Mutating an antibody Fv against a Sporosarcina replication protein

The starting design was an antibody Fv docked against strands and a loop of a replication protein from an unclassified Sporosarcina, possibly just one domain of it. All structures and binding effects here were computed, not measured.

Target: MSILEKEPLQFDRALAAKIGFNESIVLQQLHALLLDSEDMEGQQWVCKSYNAWRVQFPFWSVDTIKRTIKKLEKAGYIHSKRVGQKEKWYSVNYETCTTEAITLLPVYSDEKN

Starting Fv: VH: EVQLVQSGAEVKKPGESLRISCKGSGYNFAIYAIEWVRQMPGKGLEWMGDILPYSGNPNYSPSFQGHVTISADKSISTAYLQWSSLKASDTAMYYCARDDFSQPTFLHYWGQGTLVTVSS VL: DIVMTQTPLSLPVTPGEPASISCKSSQSLDDDDDGDYELTWYLQKPGQSPQLLIYWVSKRDSGVPDRFSGSGSGTDFTLKISRVEAEDVGVYYCQNYDEDSNTFGQGTKLEIK

The predicted pose of the binder on its target:
């Protein structure tokens, strides 16, 4: 039983206002997942199918997850690369986040307060 | 250099089992999907399915779902295509292929093919 | 699945002359994802494994001569060879690849007449 599975999802009101509520939740969760992730070509990546994303966000449909992820990709906040038919590698574009003055919340394990 | 080396040609009878292999070298095998493509004699290419060795989760074309098993053993950098009971209609050339991670998912690297002949 | 229909199925060409191969999809191809899965062209020379030629509709793979070009959008895609050479003989396949579909066209056999 993973700490991430027990912890509430985080969002930032300012981020949600800037990029959208659903988008802020997904971006923040991807950031958290990258802590325990694969290093590929000098960047951290996690592998997910849309159904695996539904495990993270059981309150959304697959279509909602798809639309949210596509919006983040088109805005340049995340990168993805398809691998096989149903899976993708995902990473946060921290350069764009810095350029747009986006600060992601610390992951739960570093946040005792 | 990236290489995909397939197992040798097979001559089988209907009803026999078969597993053919595709060994990847020159790259991190686990993080790239291996795709399987069938080419029946004198016919075009047909996508059969894929597997990402990292996850171990295969995907199948609807035409091949339930007819073959795709698997991988990442400890020996090898993907497999397997039949429990061959049919004469399984006579074909079988290719494995891989995309390039730095580019989108399209098939950059191809194995040499494994010819499977199933006849009584 | 999306059906990819190639025309012609057989294409005899005089050396030095242009060639054009059509690939039509049964549905509009999704080009707004990360653009990576839309339409790809392969060449299978006699007795060889297929080789990548064009990806993302129009981008040549490394080492592919500039006499090859791809174009198209929506449901209609075209591969052109400005001047056919003897080494261009083989079967050309288009492919659409996304999370719901992975299909090849039926192939176009290019041969010298």
């Amino acid at each position: 039983m993973s700490i991430l599975e027990k912890e509430p999802l985080q969002f930032d009101r300012a981020l949600a206002a800037k990029i959208g509520f659903n988008e802020s939740i997904v971006l923040q969760q991807l950031h958290a997942l990258l802590l325990d992730s694969e290093d590929m070509e000098g960047q951290q990546w996690v592998c997910k199918s849309y159904n695996a994303w539904r495990v993270q966000f059981p309150f959304w449909s697959v279509d909602t997850i798809k639309r949210t992820i596509k919006k983040l990709e088109k805005a340049g906040y995340i990168h993805s690369k398809r691998v096989g038919q149903k899976e993708k590698w995902y990473s946060v574009n921290y350069e764009t986040c810095t350029t747009e003055a986006i600060t992601l919340l610390p992951v739960y394990s570093d946040e005792k307060n | 250099e990236v290489q995909l080396v397939q197992s040798g040609a097979e001559v089988k009878k209907p009803g026999e089992s078969l597993r053919i292999s595709c060994k990847g070298s020159g790259y991190n095998f686990a993080i790239y999907a291996i795709e399987w493509v069938r080419q029946m004699p004198g016919k075009g290419l047909e996508w059969m399915g894929d597997i990402l060795p990292y996850s171990g989760n295969p995907n199948y074309s609807p035409s091949f779902q339930g007819h073959v098993t795709i698997s991988a053993d990442k400890s020996i950098s090898t993907a497999y295509l397997q039949w429990s009971s061959l049919k004469a209609s399984d006579t074909a050339m079988y290719y494995c292929a891989r995309d390039d991670f730095s580019q989108p998912t399209f098939l950059h690297y191809w194995g040499q093919g494994t010819l499977v002949t199933v006849s009584s | 699945d999306i059906v990819m229909t190639q025309t012609p199925l057989s294409l005899p060409v005089t050396p030095g002359e242009p060639a054009s191969i059509s690939c039509k999809s049964s549905q509009s191809l999704d080009d707004d994802d990360d653009g990576d899965y839309e339409l790809t062209w392969y060449l299978q020379k006699p007795g060889q494994s297929p080789q990548l030629l064009i990806y993302w509709v129009s981008k040549r793979d490394s080492g592919v001569p500039d006499r090859f070009s791809g174009s198209g959008s929506g449901t209609d895609f075209t591969l052109k060879i400005s001047r056919v050479e003897a080494e261009d003989v083989g079967v050309y396949y288009c492919q659409n690849y996304d999370e719901d579909s992975n299909t090849f066209g039926q192939g176009t056999k290019l041969e010298i007449k």

Numbering is sequential along each chain. Antibody residues are marked VH or VL, and unmarked residues are the target's.

CDR-H2 and CDR-L3 gripped the target from Val83 to Glu87, around its Gln85/Lys86 loop. VH Ile31, VH Tyr54 and VH Phe101 gathered around Trp89, while VL Glu99 reached the helical residues Tyr50 and Lys66. Each candidate was made from the incumbent, the best design up to that point.

The first candidate was VH Ser55His/VL Glu99Gly. The CDR-H2 serine had hydrogen-bonded to Glu87. The CDR-L3 glutamate had rested on Tyr50, salt-bridged Lys66 and made a backbone hydrogen bond to Lys86. Judged against the incumbent, predicted binding was greatly diminished, and no reliable pose emerged. Glycine cannot make that salt bridge and histidine may have crowded Glu87, but either could have been responsible.

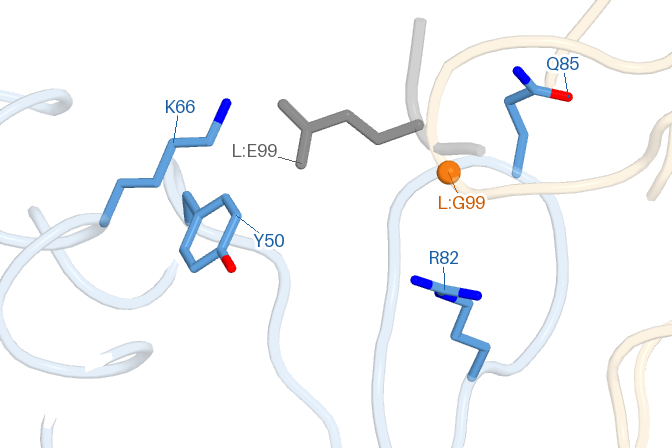
VL Glu99Gly with Tyr50, Lys66, Arg82 and Gln85, showing the old side chain in gray, the new in orange and target residues in blue. Dashes in these pictures mark polar contacts in a single prediction; the description keeps to bonds found in a majority of the models.

Next came VL Asp34Glu/Asp98Asn. VL Asp34, in CDR-L1, had sat near the like-charged Glu73, and VL Asp98, in CDR-L3, had grazed Arg82 and Gln85. Predicted affinity stayed put. The glutamate found no stable contact and the asparagine remained marginal, so easing that repulsion apparently mattered little.

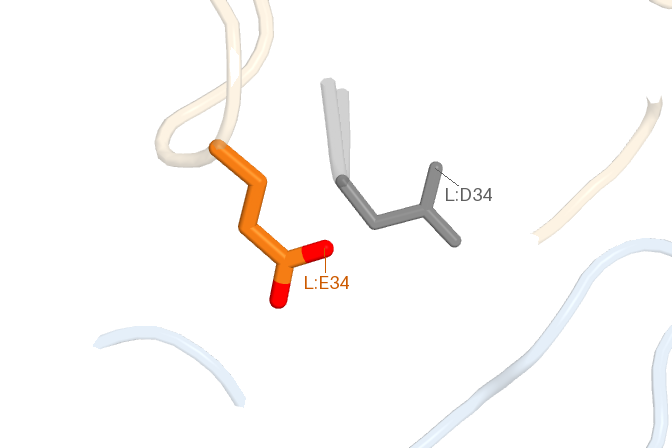
VL Asp34Glu, with the old binder laid onto the new pose and no target residue close enough to draw.

VL Asp98Thr changed that lightly touching aspartate alone. The affinity prediction came back flat. Threonine also just brushed Arg82 and Gln85, and although VL Asp100 picked up a salt bridge to Lys86, there was no evident net benefit.

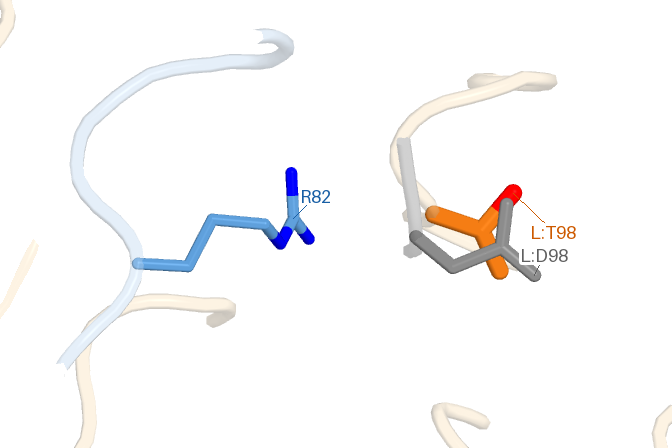
VL Asp98Thr beside Arg82.

VH Ile31Phe altered a CDR-H1 residue that had packed against Met40 and Trp89, with a backbone hydrogen bond to the latter. It conferred improved predicted binding and became the incumbent. Phenylalanine kept those contacts and reached Glu38, while VH Tyr32 gained a hydrogen bond to Glu41. The larger hydrophobic side chain probably covered the methionine and tryptophan patch more fully.

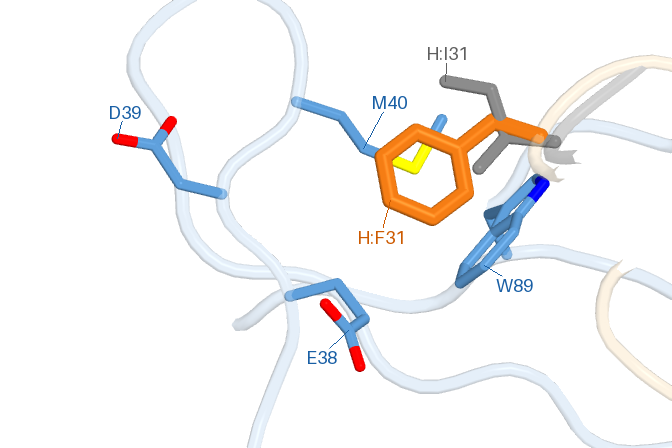
VH Ile31Phe with Glu38, Asp39, Met40 and Trp89.

Next door, VH Ala30Arg replaced an alanine with no persistent target contact. Modelled affinity hardly moved, and the mutation was not kept. Arginine formed a salt bridge with Glu38, but VH Phe101 lost its packing on Trp89. That may have offset the gain, and exposed salt bridges are often worth little anyway.

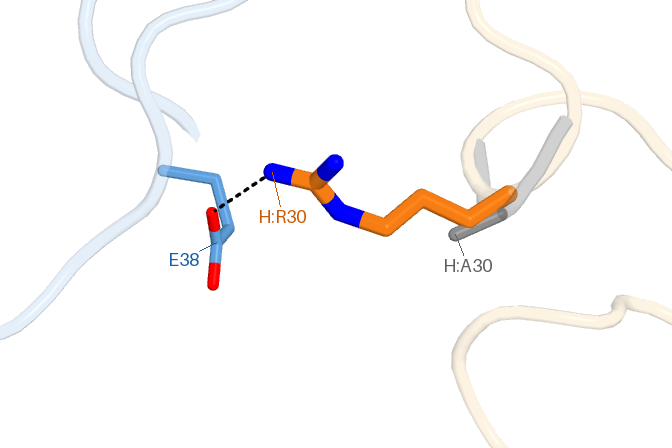
VH Ala30Arg beside Glu38.

VH Phe31Asn swapped the ring lying on Glu38, Met40 and Trp89 for a small amide. The affinity prediction went down. Asparagine retained Met40, Trp89 and the backbone bond but not Glu38, and the hydrogen bonds from VH Tyr32 to Glu41 and VH Tyr54 to Glu38 disappeared. A polar group was likely a poor cover for this greasy surface.

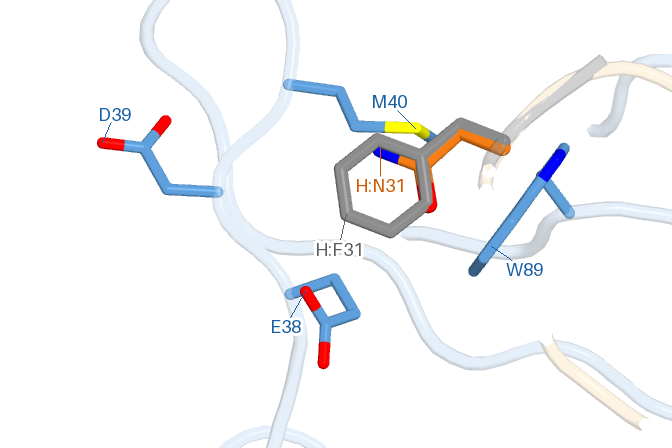
VH Phe31Asn with Glu38, Asp39, Met40 and Trp89.

In VH Leu52Tyr/Asp99Glu, the CDR-H2 leucine had lain against Val83 and Glu87, and the CDR-H3 aspartate had only skimmed Val83 and Gly84. Against the incumbent, the pair gave far weaker predicted binding. The new tyrosine packed on Cys47, Val83 and Trp89, and the glutamate hydrogen-bonded to the Gly84 backbone. However, VH Tyr54 lost its packing on Glu38, Cys47 and Trp89. One tyrosine may have displaced the other, though neither mutation was tested alone.

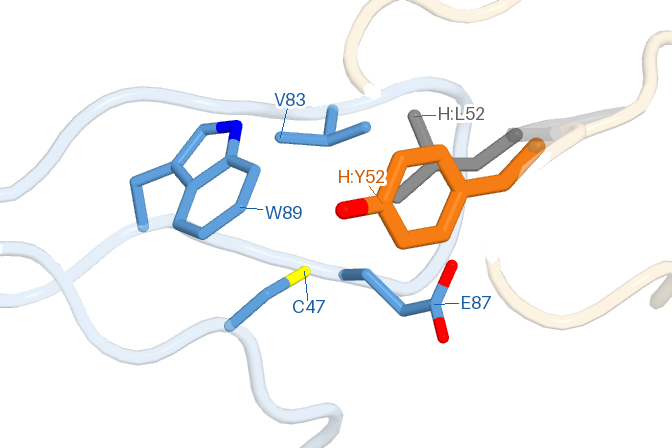
VH Leu52Tyr with Cys47, Val83, Glu87 and Trp89.

VH Leu52Ile/VL Glu99Asp revisited that leucine, along with the glutamate touching Tyr50, Lys66 and Lys86. Expected affinity fell sharply. Isoleucine kept the leucine's partners, and aspartate held Lys66 and Lys86 but lost Tyr50. VH Asn59 also came off Gln85. Shorter reach or branching near the backbone might have strained the fit, but these modest contact changes did not fully explain so large a drop.

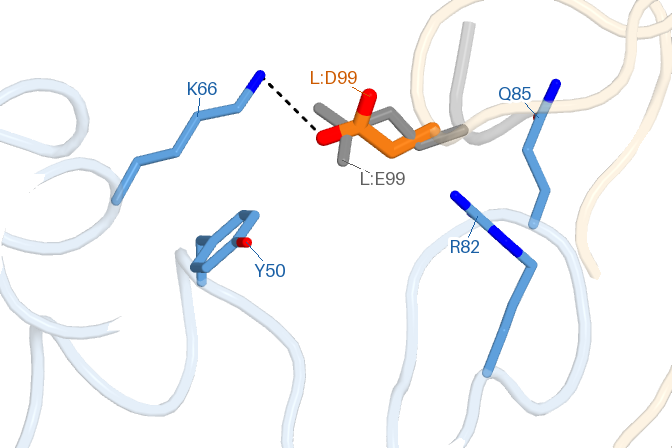
VL Glu99Asp with Tyr50, Lys66, Arg82 and Gln85.

VH Asp50Trp replaced a CDR-H2 aspartate that had nestled against Gly84 and hydrogen-bonded to the Gln85 backbone. The affinity prediction dropped steeply, and the complex could not be placed with confidence. Tryptophan probably could not fit so close to the target's main chain, and it removed the carboxylate that accepted the bond.

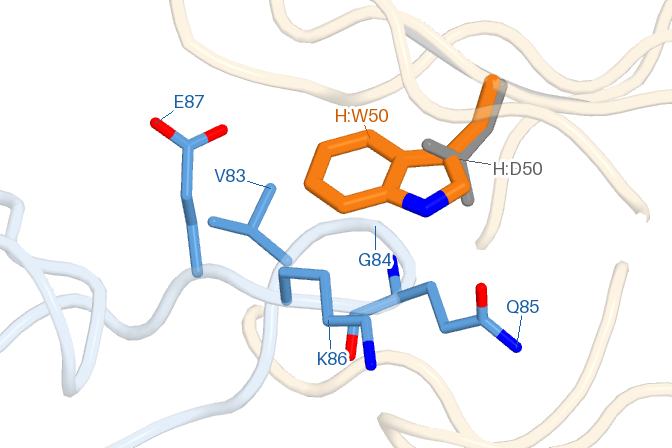
VH Asp50Trp laid onto the earlier design's pose, with Val83, Gly84, Gln85, Lys86 and Glu87.

VH Leu52Asn changed the leucine on Val83 and Glu87 by itself. Predicted binding improved, making this the incumbent. Asparagine stayed on Val83 and hydrogen-bonded to Glu87, as VH Asn57 now did too. VL Tyr97 gained packing on Arg82, and VL Asp98 took up a backbone bond to Gln85, while VL Tyr97's hydrogen bond to Gln85 and the Fv's contacts with Glu41 faded. A compact hydrogen-bond donor likely suited the Glu87 carboxylate better than a hydrocarbon did.

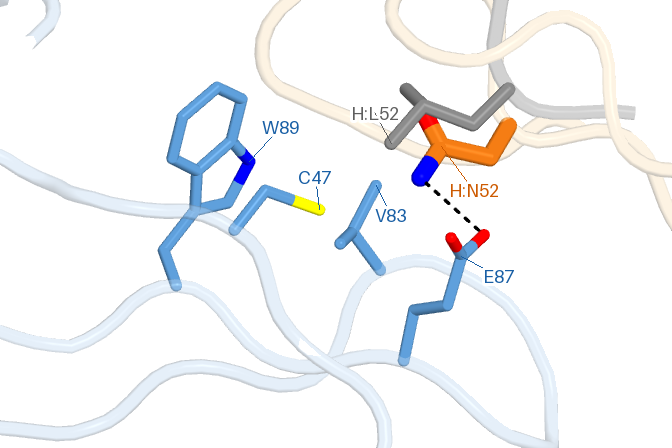
VH Leu52Asn with Cys47, Val83, Glu87 and Trp89.

VL Asp98Thr was then retried, now that the aspartate's backbone bonded to Gln85. Computed affinity was essentially unchanged. Threonine made the same bond, as one would expect of a main-chain interaction.

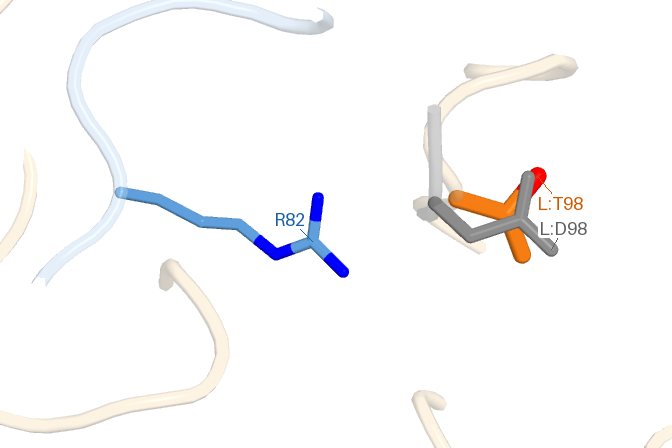
VL Asp98Thr beside Arg82, in the VH Asn52 background.

VH Phe31Leu exchanged the ring, by then touching Met40, Trp45 and Trp89, for an aliphatic group. The affinity prediction was level, so phenylalanine stayed. Leucine lost Trp45 but kept Met40, Trp89 and the backbone bond. Together with the isoleucine and asparagine results, this suggested that a suitably shaped hydrophobe mattered more than aromaticity.

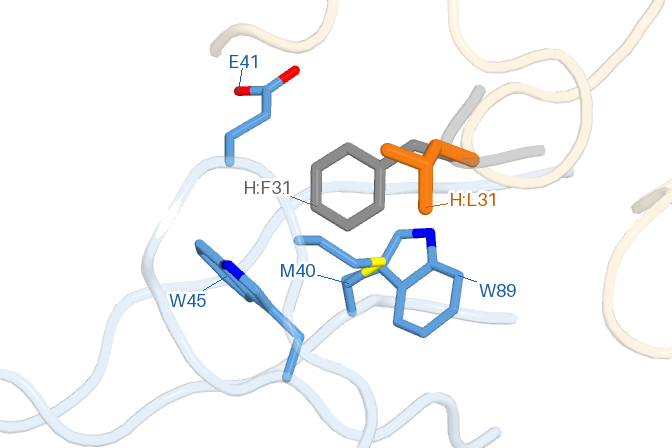
VH Phe31Leu with Met40, Glu41, Trp45 and Trp89.

VL Asp98Leu put a hydrophobe at the position whose backbone held Gln85. Relative to the incumbent, it made no real difference to predicted binding. The bond survived again, suggesting that the side chain contributed little.

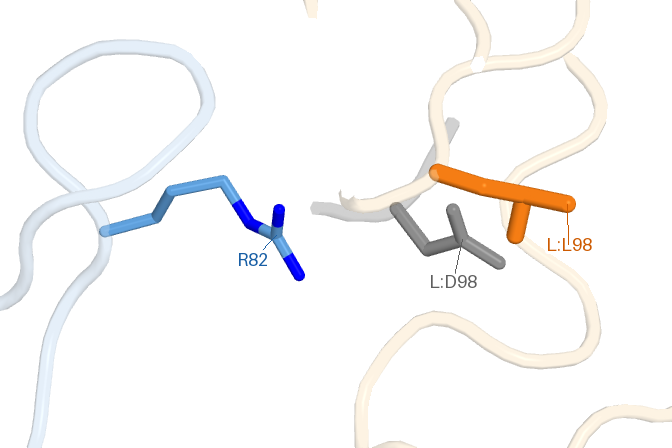
VL Asp98Leu beside Arg82.

VH Ala30Arg/Asp100Glu combined an alanine that just grazed Trp89 with a CDR-H3 aspartate lacking any lasting contact. Predicted affinity increased, and the pair was carried forward. Arginine salt-bridged Glu38, while glutamate only brushed Arg82. Around them, VH Tyr32 settled on Met40, VH Asp99 bonded to the Gly84 backbone, and VH Ser102 made a main-chain hydrogen bond with Arg82. CDR-H3 may have seated better. Arginine alone had been neutral in an earlier background and glutamate was never isolated, so neither could be given the credit.

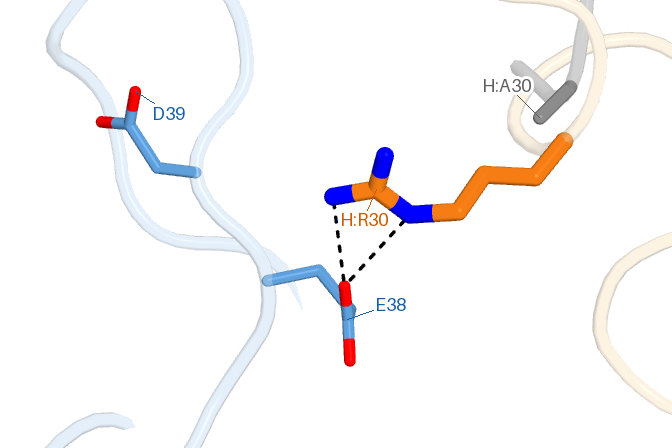
VH Ala30Arg with Glu38 and Asp39.

VL Tyr97Ser removed a CDR-L3 ring that had leaned on Arg82 and Gln85. The affinity prediction held steady, and the incumbent remained. Serine hydrogen-bonded to Arg82, VL Glu38 salt-bridged it, and CDR-L1 touched Lys70 and Lys74. Meanwhile, VH Asn59 lost Lys86, VH Asp99 lost Gly84 and VH Gln103 lost Arg82. The gains and losses plausibly cancelled.

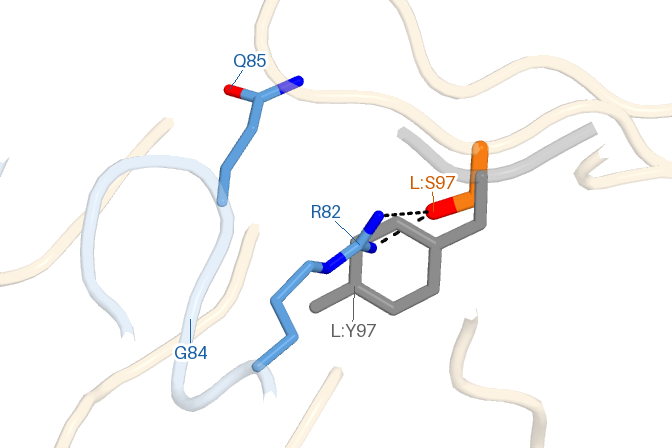
VL Tyr97Ser with Arg82, Gly84 and Gln85.

In VH Asn59Met/Gln103Asp, the CDR-H2 asparagine had packed against Gln85 and Lys86, and the CDR-H3 glutamine had hydrogen-bonded to Arg82. The pair conferred diminished predicted binding. Methionine kept the same neighbors and aspartate formed salt bridges to Arg82 and Lys88, but VL Tyr97 left Arg82 and VL Glu99 left Tyr50. The new charge pairs perhaps failed to repay the disturbed CDR-L3 packing, though the two mutations could not be separated.

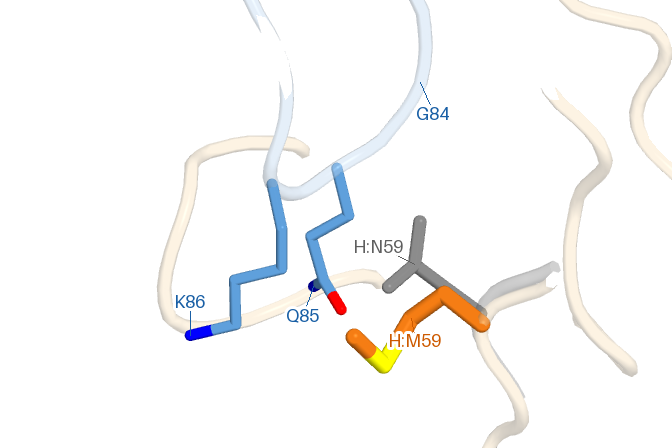
VH Asn59Met with Gly84, Gln85 and Lys86.

VH Glu35His changed a CDR-H1 residue in only glancing contact with Gly84. Expected affinity stayed about the same, and the mutation was dropped. Histidine was equally peripheral. VL Tyr97 traded packing on Gln85 for a bond to the Gly84 backbone, and VH Gln103 lost its bond to Arg82, apparently at little net cost.

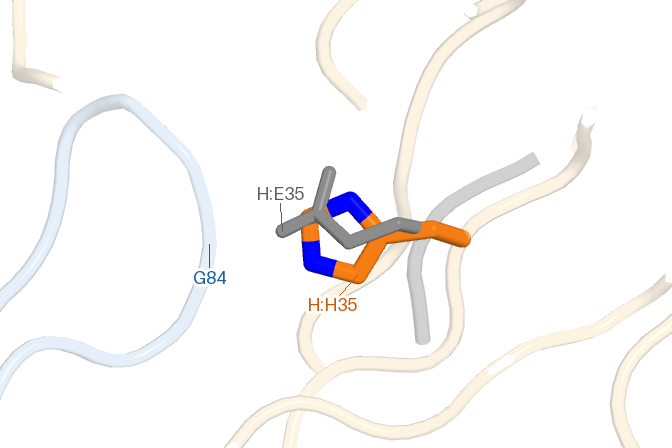
VH Glu35His beside Gly84.

The best design overall carried VH Ala30Arg/Ile31Phe/Leu52Asn/Asp100Glu with VL unchanged. Its interface was confidently modelled, and its predicted binding was far better than that of the start.

Final Fv: VH: EVQLVQSGAEVKKPGESLRISCKGSGYNFRFYAIEWVRQMPGKGLEWMGDINPYSGNPNYSPSFQGHVTISADKSISTAYLQWSSLKASDTAMYYCARDEFSQPTFLHYWGQGTLVTVSS VL: DIVMTQTPLSLPVTPGEPASISCKSSQSLDDDDDGDYELTWYLQKPGQSPQLLIYWVSKRDSGVPDRFSGSGSGTDFTLKISRVEAEDVGVYYCQNYDEDSNTFGQGTKLEIK

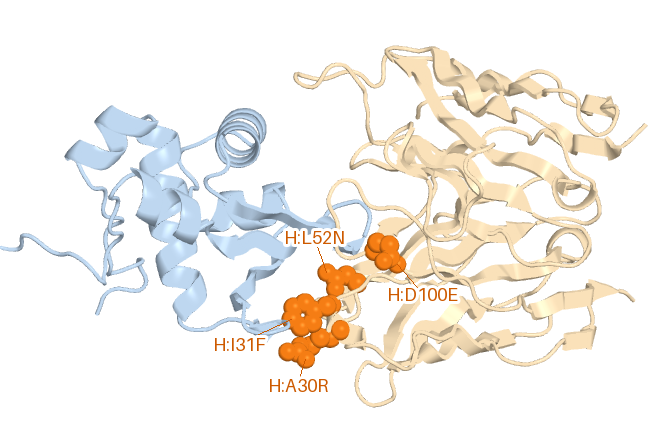
The whole final complex, with the target in pale blue, the binder in pale orange and side chains that differ from the start as orange spheres.

For this target, the predictions favored hydrophobic cover over Met40, Trp45 and Trp89, from phenylalanine or leucine at VH 31 alongside VH Tyr54 and VH Phe101. Along Val83 to Glu87, they favored compact polar residues: VH Asp50 against the loop backbone, and VH Asn52 with VH Ser55 and VH Asn57 around Glu87. VH Arg30, facing Glu38, and VH Glu100 were favored as a pair. VL Glu99, spanning Tyr50 and Lys66, looked worth keeping, although it was only ever changed alongside another residue. VL 98 accepted varied side chains, and VL 34, VL 97 and VH 35 each tolerated the replacement tried.

The predictions argued against bulk at VH 50 and a small polar residue at VH 31, and less certainly against large rings at VH 52 or VH 55 and shortening VL 99. They also gave little reason to add salt bridges at the expense of existing packing.